# Side-chain substitutions in a nanobody directed at a DUF4258 domain-containing protein

The site on the target, a DUF4258 domain-containing protein from Actinomycetes, posed a problem of mixed chemistry. Small nonpolar side chains on its strands lay beside charged residues and exposed backbone. A binder had to cover the nonpolar surface while supplying hydrogen bonds to the polar groups it shielded from water. All structures and outcomes described here were computed, and none was confirmed by experiment.

Target sequence: MRIRVTRSARKYRIGNGHIIAALVSADAPIIDGDARTYVGVDDRGVALEIVVVPDDRRPGGWAVIHAMPTSYRIRSVGGEHREG

Starting nanobody (VHH) sequence: QVQLQESGGGLVQAGGSLRLSCAASGTTLSDNLNGWYRQAPGKEREFVATINTRGSTYYADSVKGRFTISRDNAKNTVYLQMNSLKPEDTAVYYCAVFSRSINGPDYWGQGTQVTVSS

Residues were numbered sequentially along each chain, without an antibody numbering scheme. In the starting model, the binder's CDR1 loop rested on target G40 and V41, CDR2 engaged the region around target S25 and D27, and CDR3 reached from target A28 across the strands to R73. Each trial modified the current lead, initially the starting design, and was compared with it. Only improvements were carried forward.

## Trial 1: F to H at position 98

The variant with F to H at position 98 was predicted to bind about as strongly as the current lead, which was retained. In CDR3, F98 lay against A47 on a target strand, and the smaller, more polar H98 ring kept that contact. Elsewhere, binder Y58 gained contact with target S25 and binder Y94 with target E80, while binder Y37 lost its hydrogen bond to the target G45 backbone.

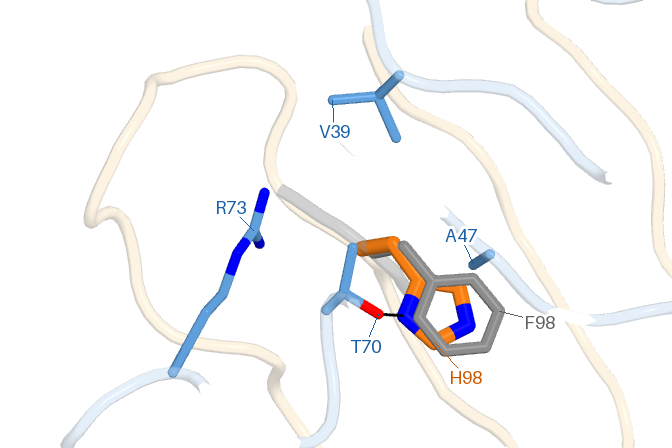
F to H at position 98, with the old side chain in gray, the new one in orange, and target V39, A47, T70 and R73 in blue. Dashes in these pictures mark polar contacts in a single prediction; some don't hold up in repeat predictions, and the text doesn't count them.

## Trial 2: N to L at position 52 and D to L at position 106

According to the model, N to L at position 52 with D to L at position 106 probably lowered affinity. N52 in CDR2 had hydrogen-bonded to the target S25 backbone, while D106 in CDR3 had formed a hydrogen bond with target T70 and a salt bridge with target R73. Leucine side chains can make none of these bonds. The variant could not be placed reliably on the target, and the two effects were not separable.

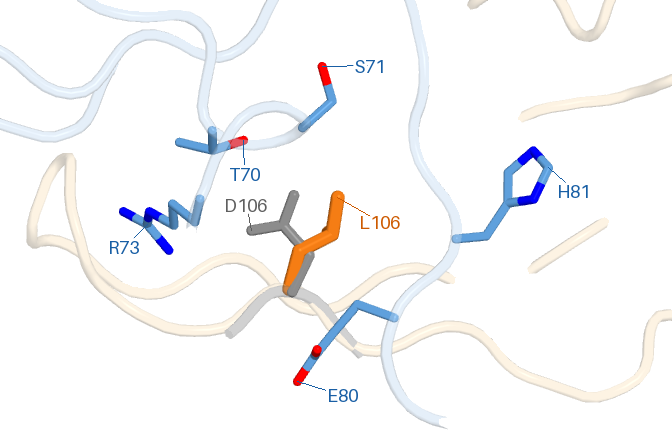
D to L at position 106, overlaid on the earlier design's pose, with target T70, S71 and R73.

## Trial 3: F to W at position 98 and R to Y at position 100

F to W at position 98 with R to Y at position 100 was computed to be unfavorable for binding. In CDR3, F98 had touched target A47, and R100 had hydrogen-bonded to the target A28 backbone while lying against I30. Both substitutions brought in bulky rings, but the modelled complex was too uncertain to implicate either.

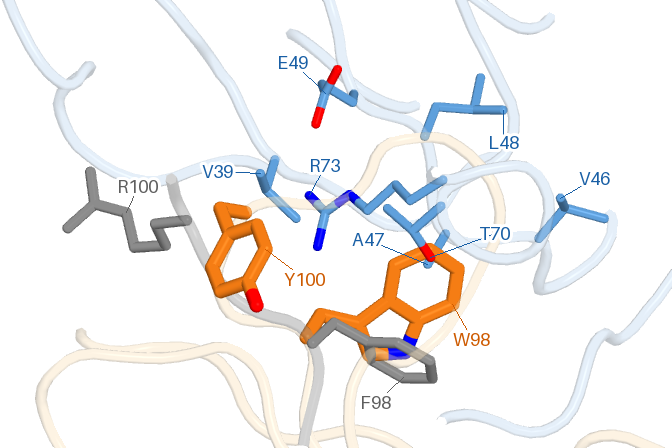
F to W at position 98 and R to Y at position 100, overlaid on the earlier design's pose, with target V39, A47, E49 and T70.

## Trial 4: R to N at position 54

R to N at position 54 was a predicted regression from the current lead. R54 in CDR2 had held D27, on a target loop, through a backbone hydrogen bond and a salt bridge. The shorter, neutral asparagine could not preserve the charge pairing, although without a dependable structure the cause remained open.

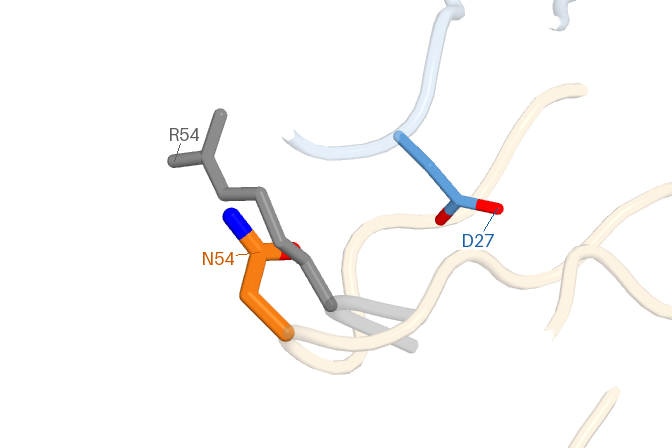
R to N at position 54, with target D27.

## Trial 5: D to Y at position 106

D to Y at position 106 seemed to hurt modelled binding. A large neutral ring replaced the small carboxylate that had engaged target T70 and R73. No clear binding arrangement emerged, so lost polar bonds and crowding were both possible explanations.

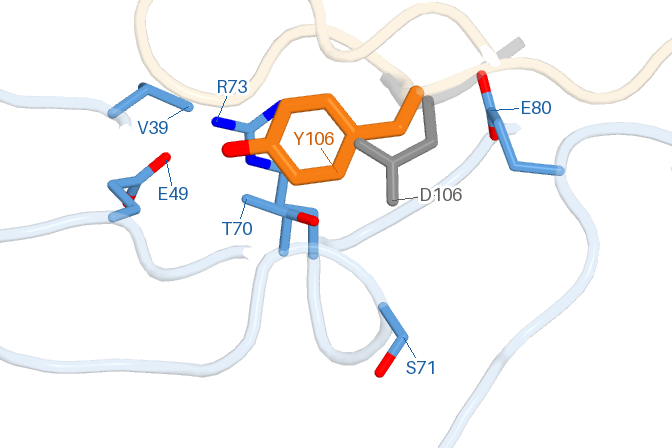
D to Y at position 106, overlaid on the earlier design's pose, with target T70, S71 and R73.

## Trial 6: R to Y at position 100

With R to Y at position 100 alone, the binder was predicted to bind less strongly than the current lead. Its placement was uncertain, but the rigid ring plausibly could not reproduce arginine's flexible reach to the target A28 backbone. This substitution could therefore have contributed to the result of trial 3, leaving the effect of binder W98 unknown.

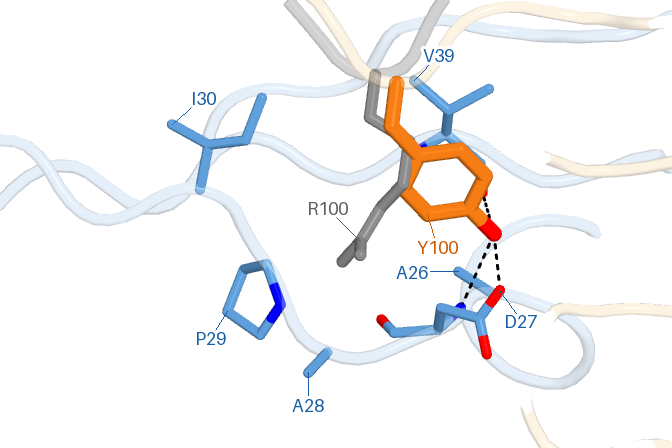
R to Y at position 100, with target A28, P29, I30 and V39.

## Trial 7: D to F at position 106

The model indicated that D to F at position 106 probably reduced affinity. Phenylalanine offered no side-chain hydrogen bond to target T70 and no charge to pair with R73, and its contacts could not be established. Together with the tyrosine result, this suggested that an aromatic ring was a poor replacement for the compact polar group.

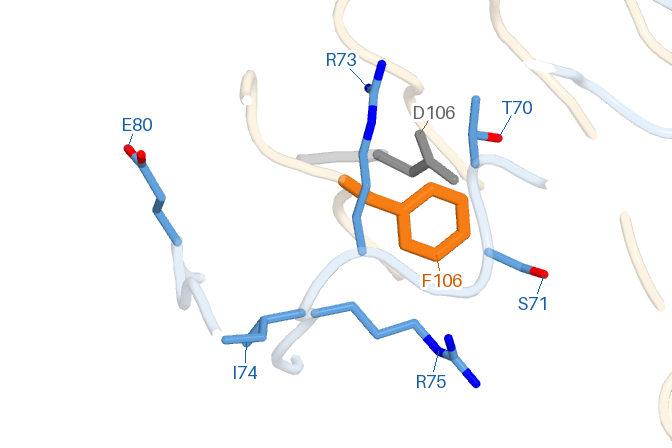
D to F at position 106, with target T70, S71, R73 and R75.

## Trial 8: F to Y at position 98

F to Y at position 98 had an unfavorable predicted effect on binding. It added only a hydroxyl to the ring that had rested on target A47. That group may have lacked room or a hydrogen-bond partner, but no trustworthy structure was available to check.

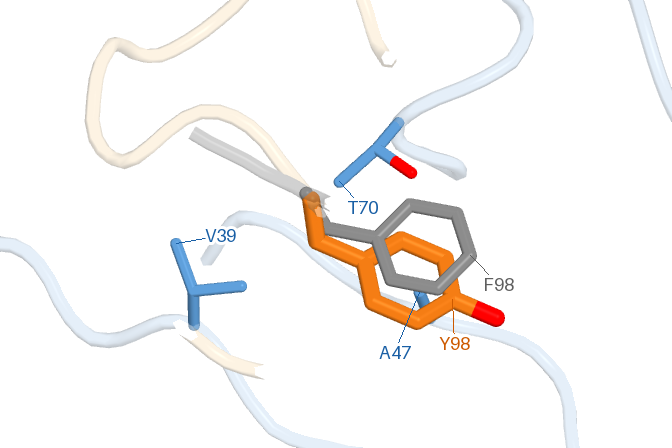
F to Y at position 98, overlaid on the earlier design's pose, with target V39, A47 and T70.

## Trial 9: N to Q at position 103

N to Q at position 103 brought essentially no predicted change from the current lead and was not kept. The backbone of N103 in CDR3 had hydrogen-bonded to target E49, whereas the longer Q103 only grazed target E49, R73, I74 and S76. That hydrogen bond thus appeared dispensable.

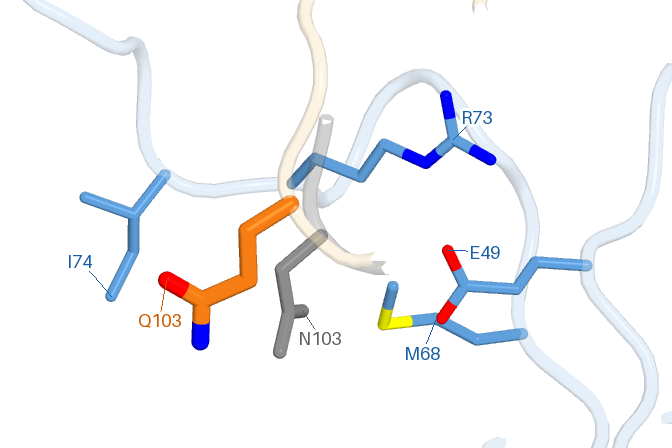
N to Q at position 103, with target E49, M68, R73 and I74.

## Trial 10: F to E at position 98

F to E at position 98 appeared to weaken binding in the model. A carboxylate replaced the ring beside target A47, and the resulting complex was poorly defined. Stripping water from a charge next to a nonpolar surface is costly, which offered a likely explanation.

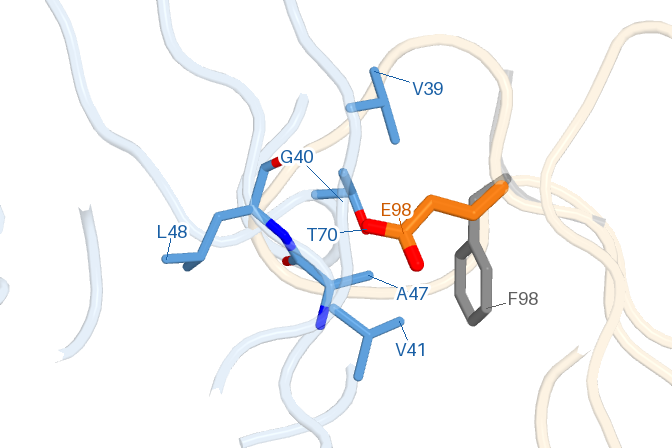
F to E at position 98, overlaid on the earlier design's pose, with target V39, V41 and A47.

## Trial 11: G to N at position 104

The variant with G to N at position 104 was predicted to bind far more strongly and became the current lead. This CDR3 position kept its backbone hydrogen bond to target R73, but the binder shifted on the target. Binder Y58 came against target S25, and binder D106 lost its salt bridge with target R73. These contacts did not explain so large a gain. One possibility was that asparagine, being less flexible than glycine, favored a better-fitting loop shape.

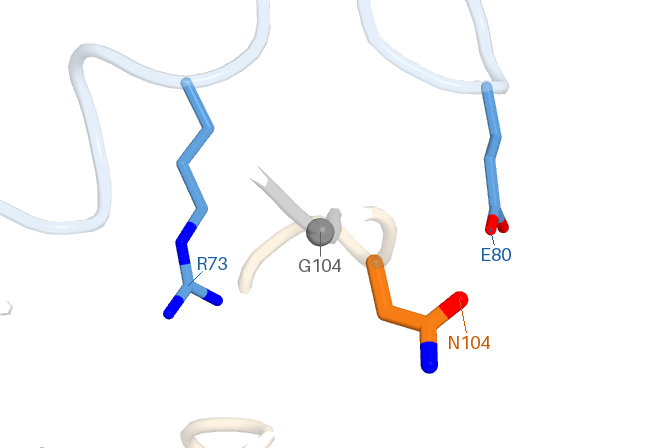
G to N at position 104, with target R73 and E80.

## Trial 12: L to Q at position 33

By the model's estimate, L to Q at position 33 probably did not alter affinity, and the current lead stood. L33 in CDR1 had covered target strand residues V39, G40 and V41. Q33 instead hydrogen-bonded to target D27 and the S25 backbone, apparently an even exchange of nonpolar packing for polar bonds.

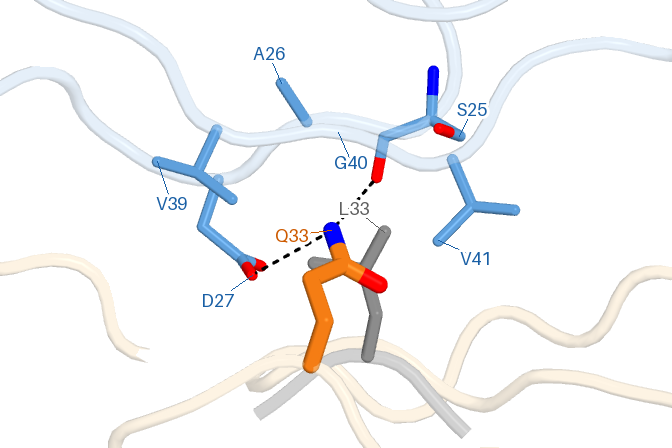
L to Q at position 33, with target S25, D27, V39, G40 and V41.

## Trial 13: R to Y at position 100

R to Y at position 100, now in the presence of binder N104, was computed to be strongly unfavorable. R100 had still bonded to the target A28 backbone in the current lead, and the tyrosine variant again had no well-defined position on the target. The preference for arginine thus persisted after the binder had shifted.

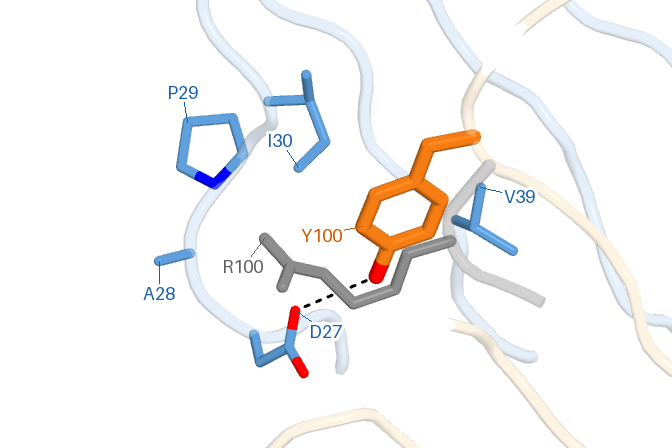
R to Y at position 100, with target D27, A28, P29 and I30.

## Trial 14: R to H at position 100

R to H at position 100 was a step back from the current lead in predicted binding. H100 settled against target I30 and V39 but lacked arginine's hydrogen bond to the A28 backbone. Ring packing apparently did not compensate for a long hydrogen-bond donor able to reach the target loop.

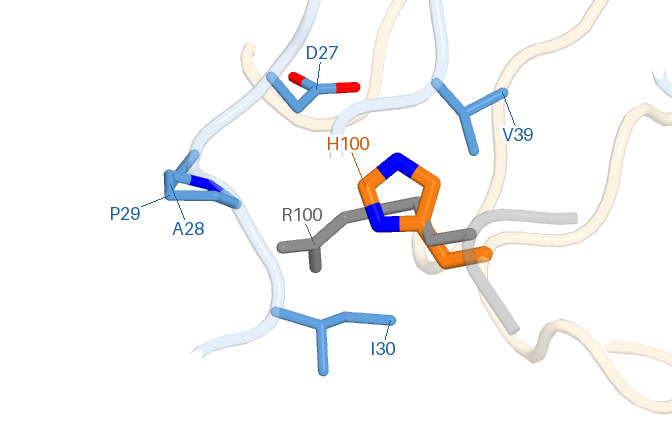
R to H at position 100, with target A28, I30 and V39.

## Trial 15: I to G at position 102

I to G at position 102 seemed to help modelled binding, and it joined N104 in the current lead. I102 in CDR3 had pressed against target E49, whereas G102 made only glancing contact with target E49 and R73, and the binder shifted again. Removing a hydrophobic group from beside a carboxylate may have helped, as may the added backbone freedom.

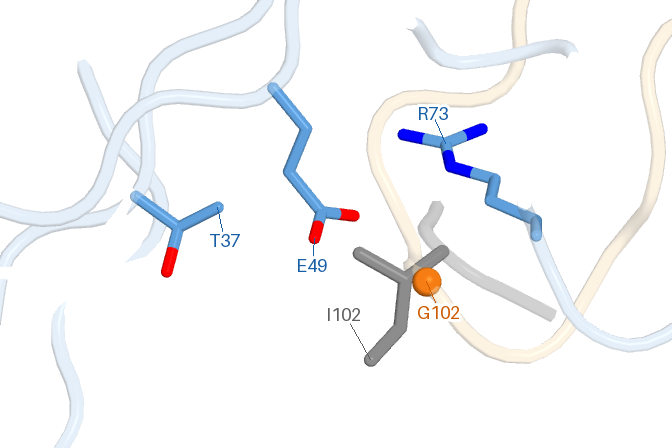
I to G at position 102, with target T37, E49 and R73.

## Trial 16: L to Q at position 33 and R to G at position 54

The variant combining L to Q at position 33 with R to G at position 54 was predicted to bind more strongly than the current lead, and both substitutions were carried forward. Q33 exchanged leucine's contacts with target G40 and V41 for packing against V39 and a hydrogen bond to the S25 backbone. G54 kept the backbone hydrogen bond to target D27 but gave up the salt bridge, so lost charge alone was a doubtful explanation for trial 4. Neither substitution could be credited separately, because Q33 had been tested alone only on an earlier lead.

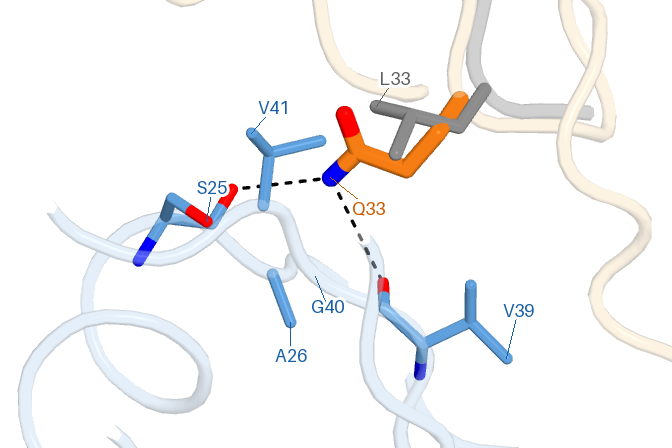
L to Q at position 33, with target S25, V39, G40 and V41.

## Trial 17: Y to R at position 58

In the model, Y to R at position 58 probably left affinity unchanged, and it was not adopted. Y58 in CDR2 had leaned on S25 in a target helix. R58 instead hydrogen-bonded to the target A21 backbone and lay against D42, contacts of apparently similar value.

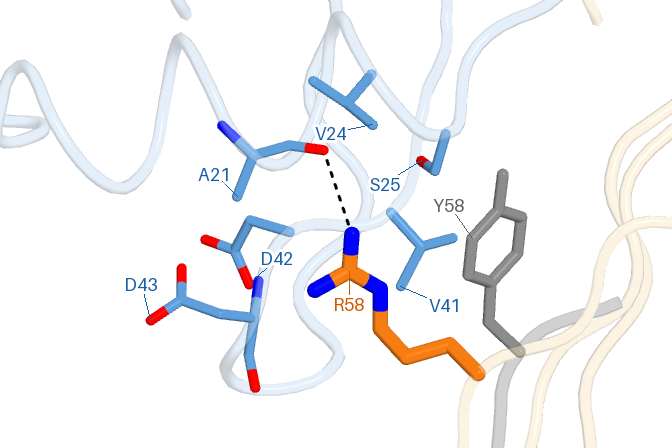
Y to R at position 58, with target A21, S25 and D42.

## Trial 18: Y to R at position 58 and F to L at position 98

Y to R at position 58 with F to L at position 98 was predicted to be highly unfavorable. R58 exchanged tyrosine's contact with target S25 for contact with D42 and a hydrogen bond to the V41 backbone. L98 touched target A47 but, unlike F98, did not reach V41. Binder R100 and D106 also lost hydrogen bonds to the target backbone at P29 and S71, respectively. Since R58 alone had been neutral on the same lead, the loss pointed to L98, by itself or in combination with R58.

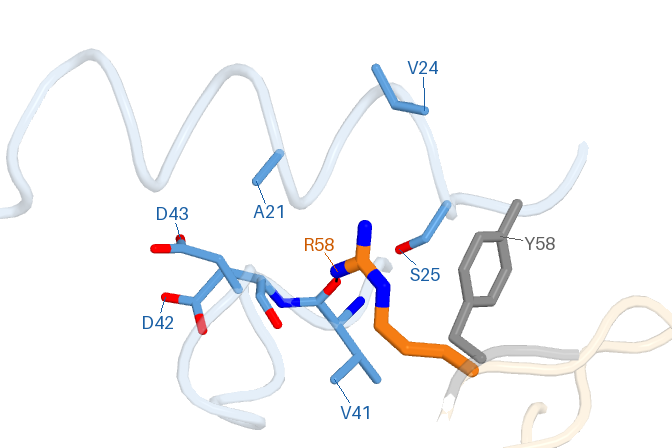
Y to R at position 58, with target S25, V41 and D42.

## The final design

The best design came from trial 16 and was predicted to bind far more strongly than the starting nanobody. It carried L to Q at position 33, R to G at position 54, I to G at position 102 and G to N at position 104, and its interface was modelled with confidence.

Final sequence: QVQLQESGGGLVQAGGSLRLSCAASGTTLSDNQNGWYRQAPGKEREFVATINTGGSTYYADSVKGRFTISRDNAKNTVYLQMNSLKPEDTAVYYCAVFSRSGNNPDYWGQGTQVTVSS

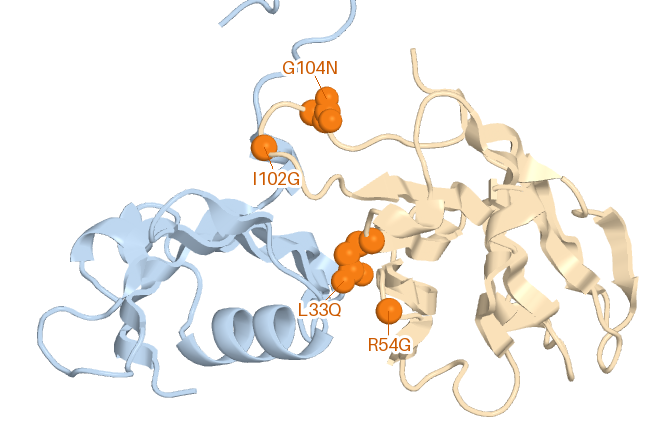
The final complex, with the target in pale blue, the binder in pale orange and the side chains that differ from the start as orange spheres.

## What the predictions favored

The predictions favored a nonpolar contact on the target strands, surrounded by hydrogen bonds, with the clearest preferences in CDR3. Binder position 98 suited a ring of modest size: phenylalanine covered target V41 and A47, and histidine was tolerated in the starting design. Position 100 favored arginine, which reached the target backbone at A28 and P29. Position 106 favored aspartate, which in the final model bonded to target T70 and the S71 backbone and again paired with R73. Between these positions, glycine at 102 and asparagine at 104 were preferred, possibly for their effect on a loop that held target R73 through the backbone of binder S99, S101 and N104.

Around target S25 and D27, hydrogen bonds came from the neutral polar binder residues Q33, N52 and T53 and from the G54 backbone, with Q33 and G54 supported as a pair. Binder positions 33, 58 and 103 each tolerated an alternative side chain. The predictions argued against tyrosine or glutamate at 98, leucine there at least alongside R58, tyrosine or histidine at 100, aromatic rings at 106, asparagine at 54, and paired leucines at 52 and 106.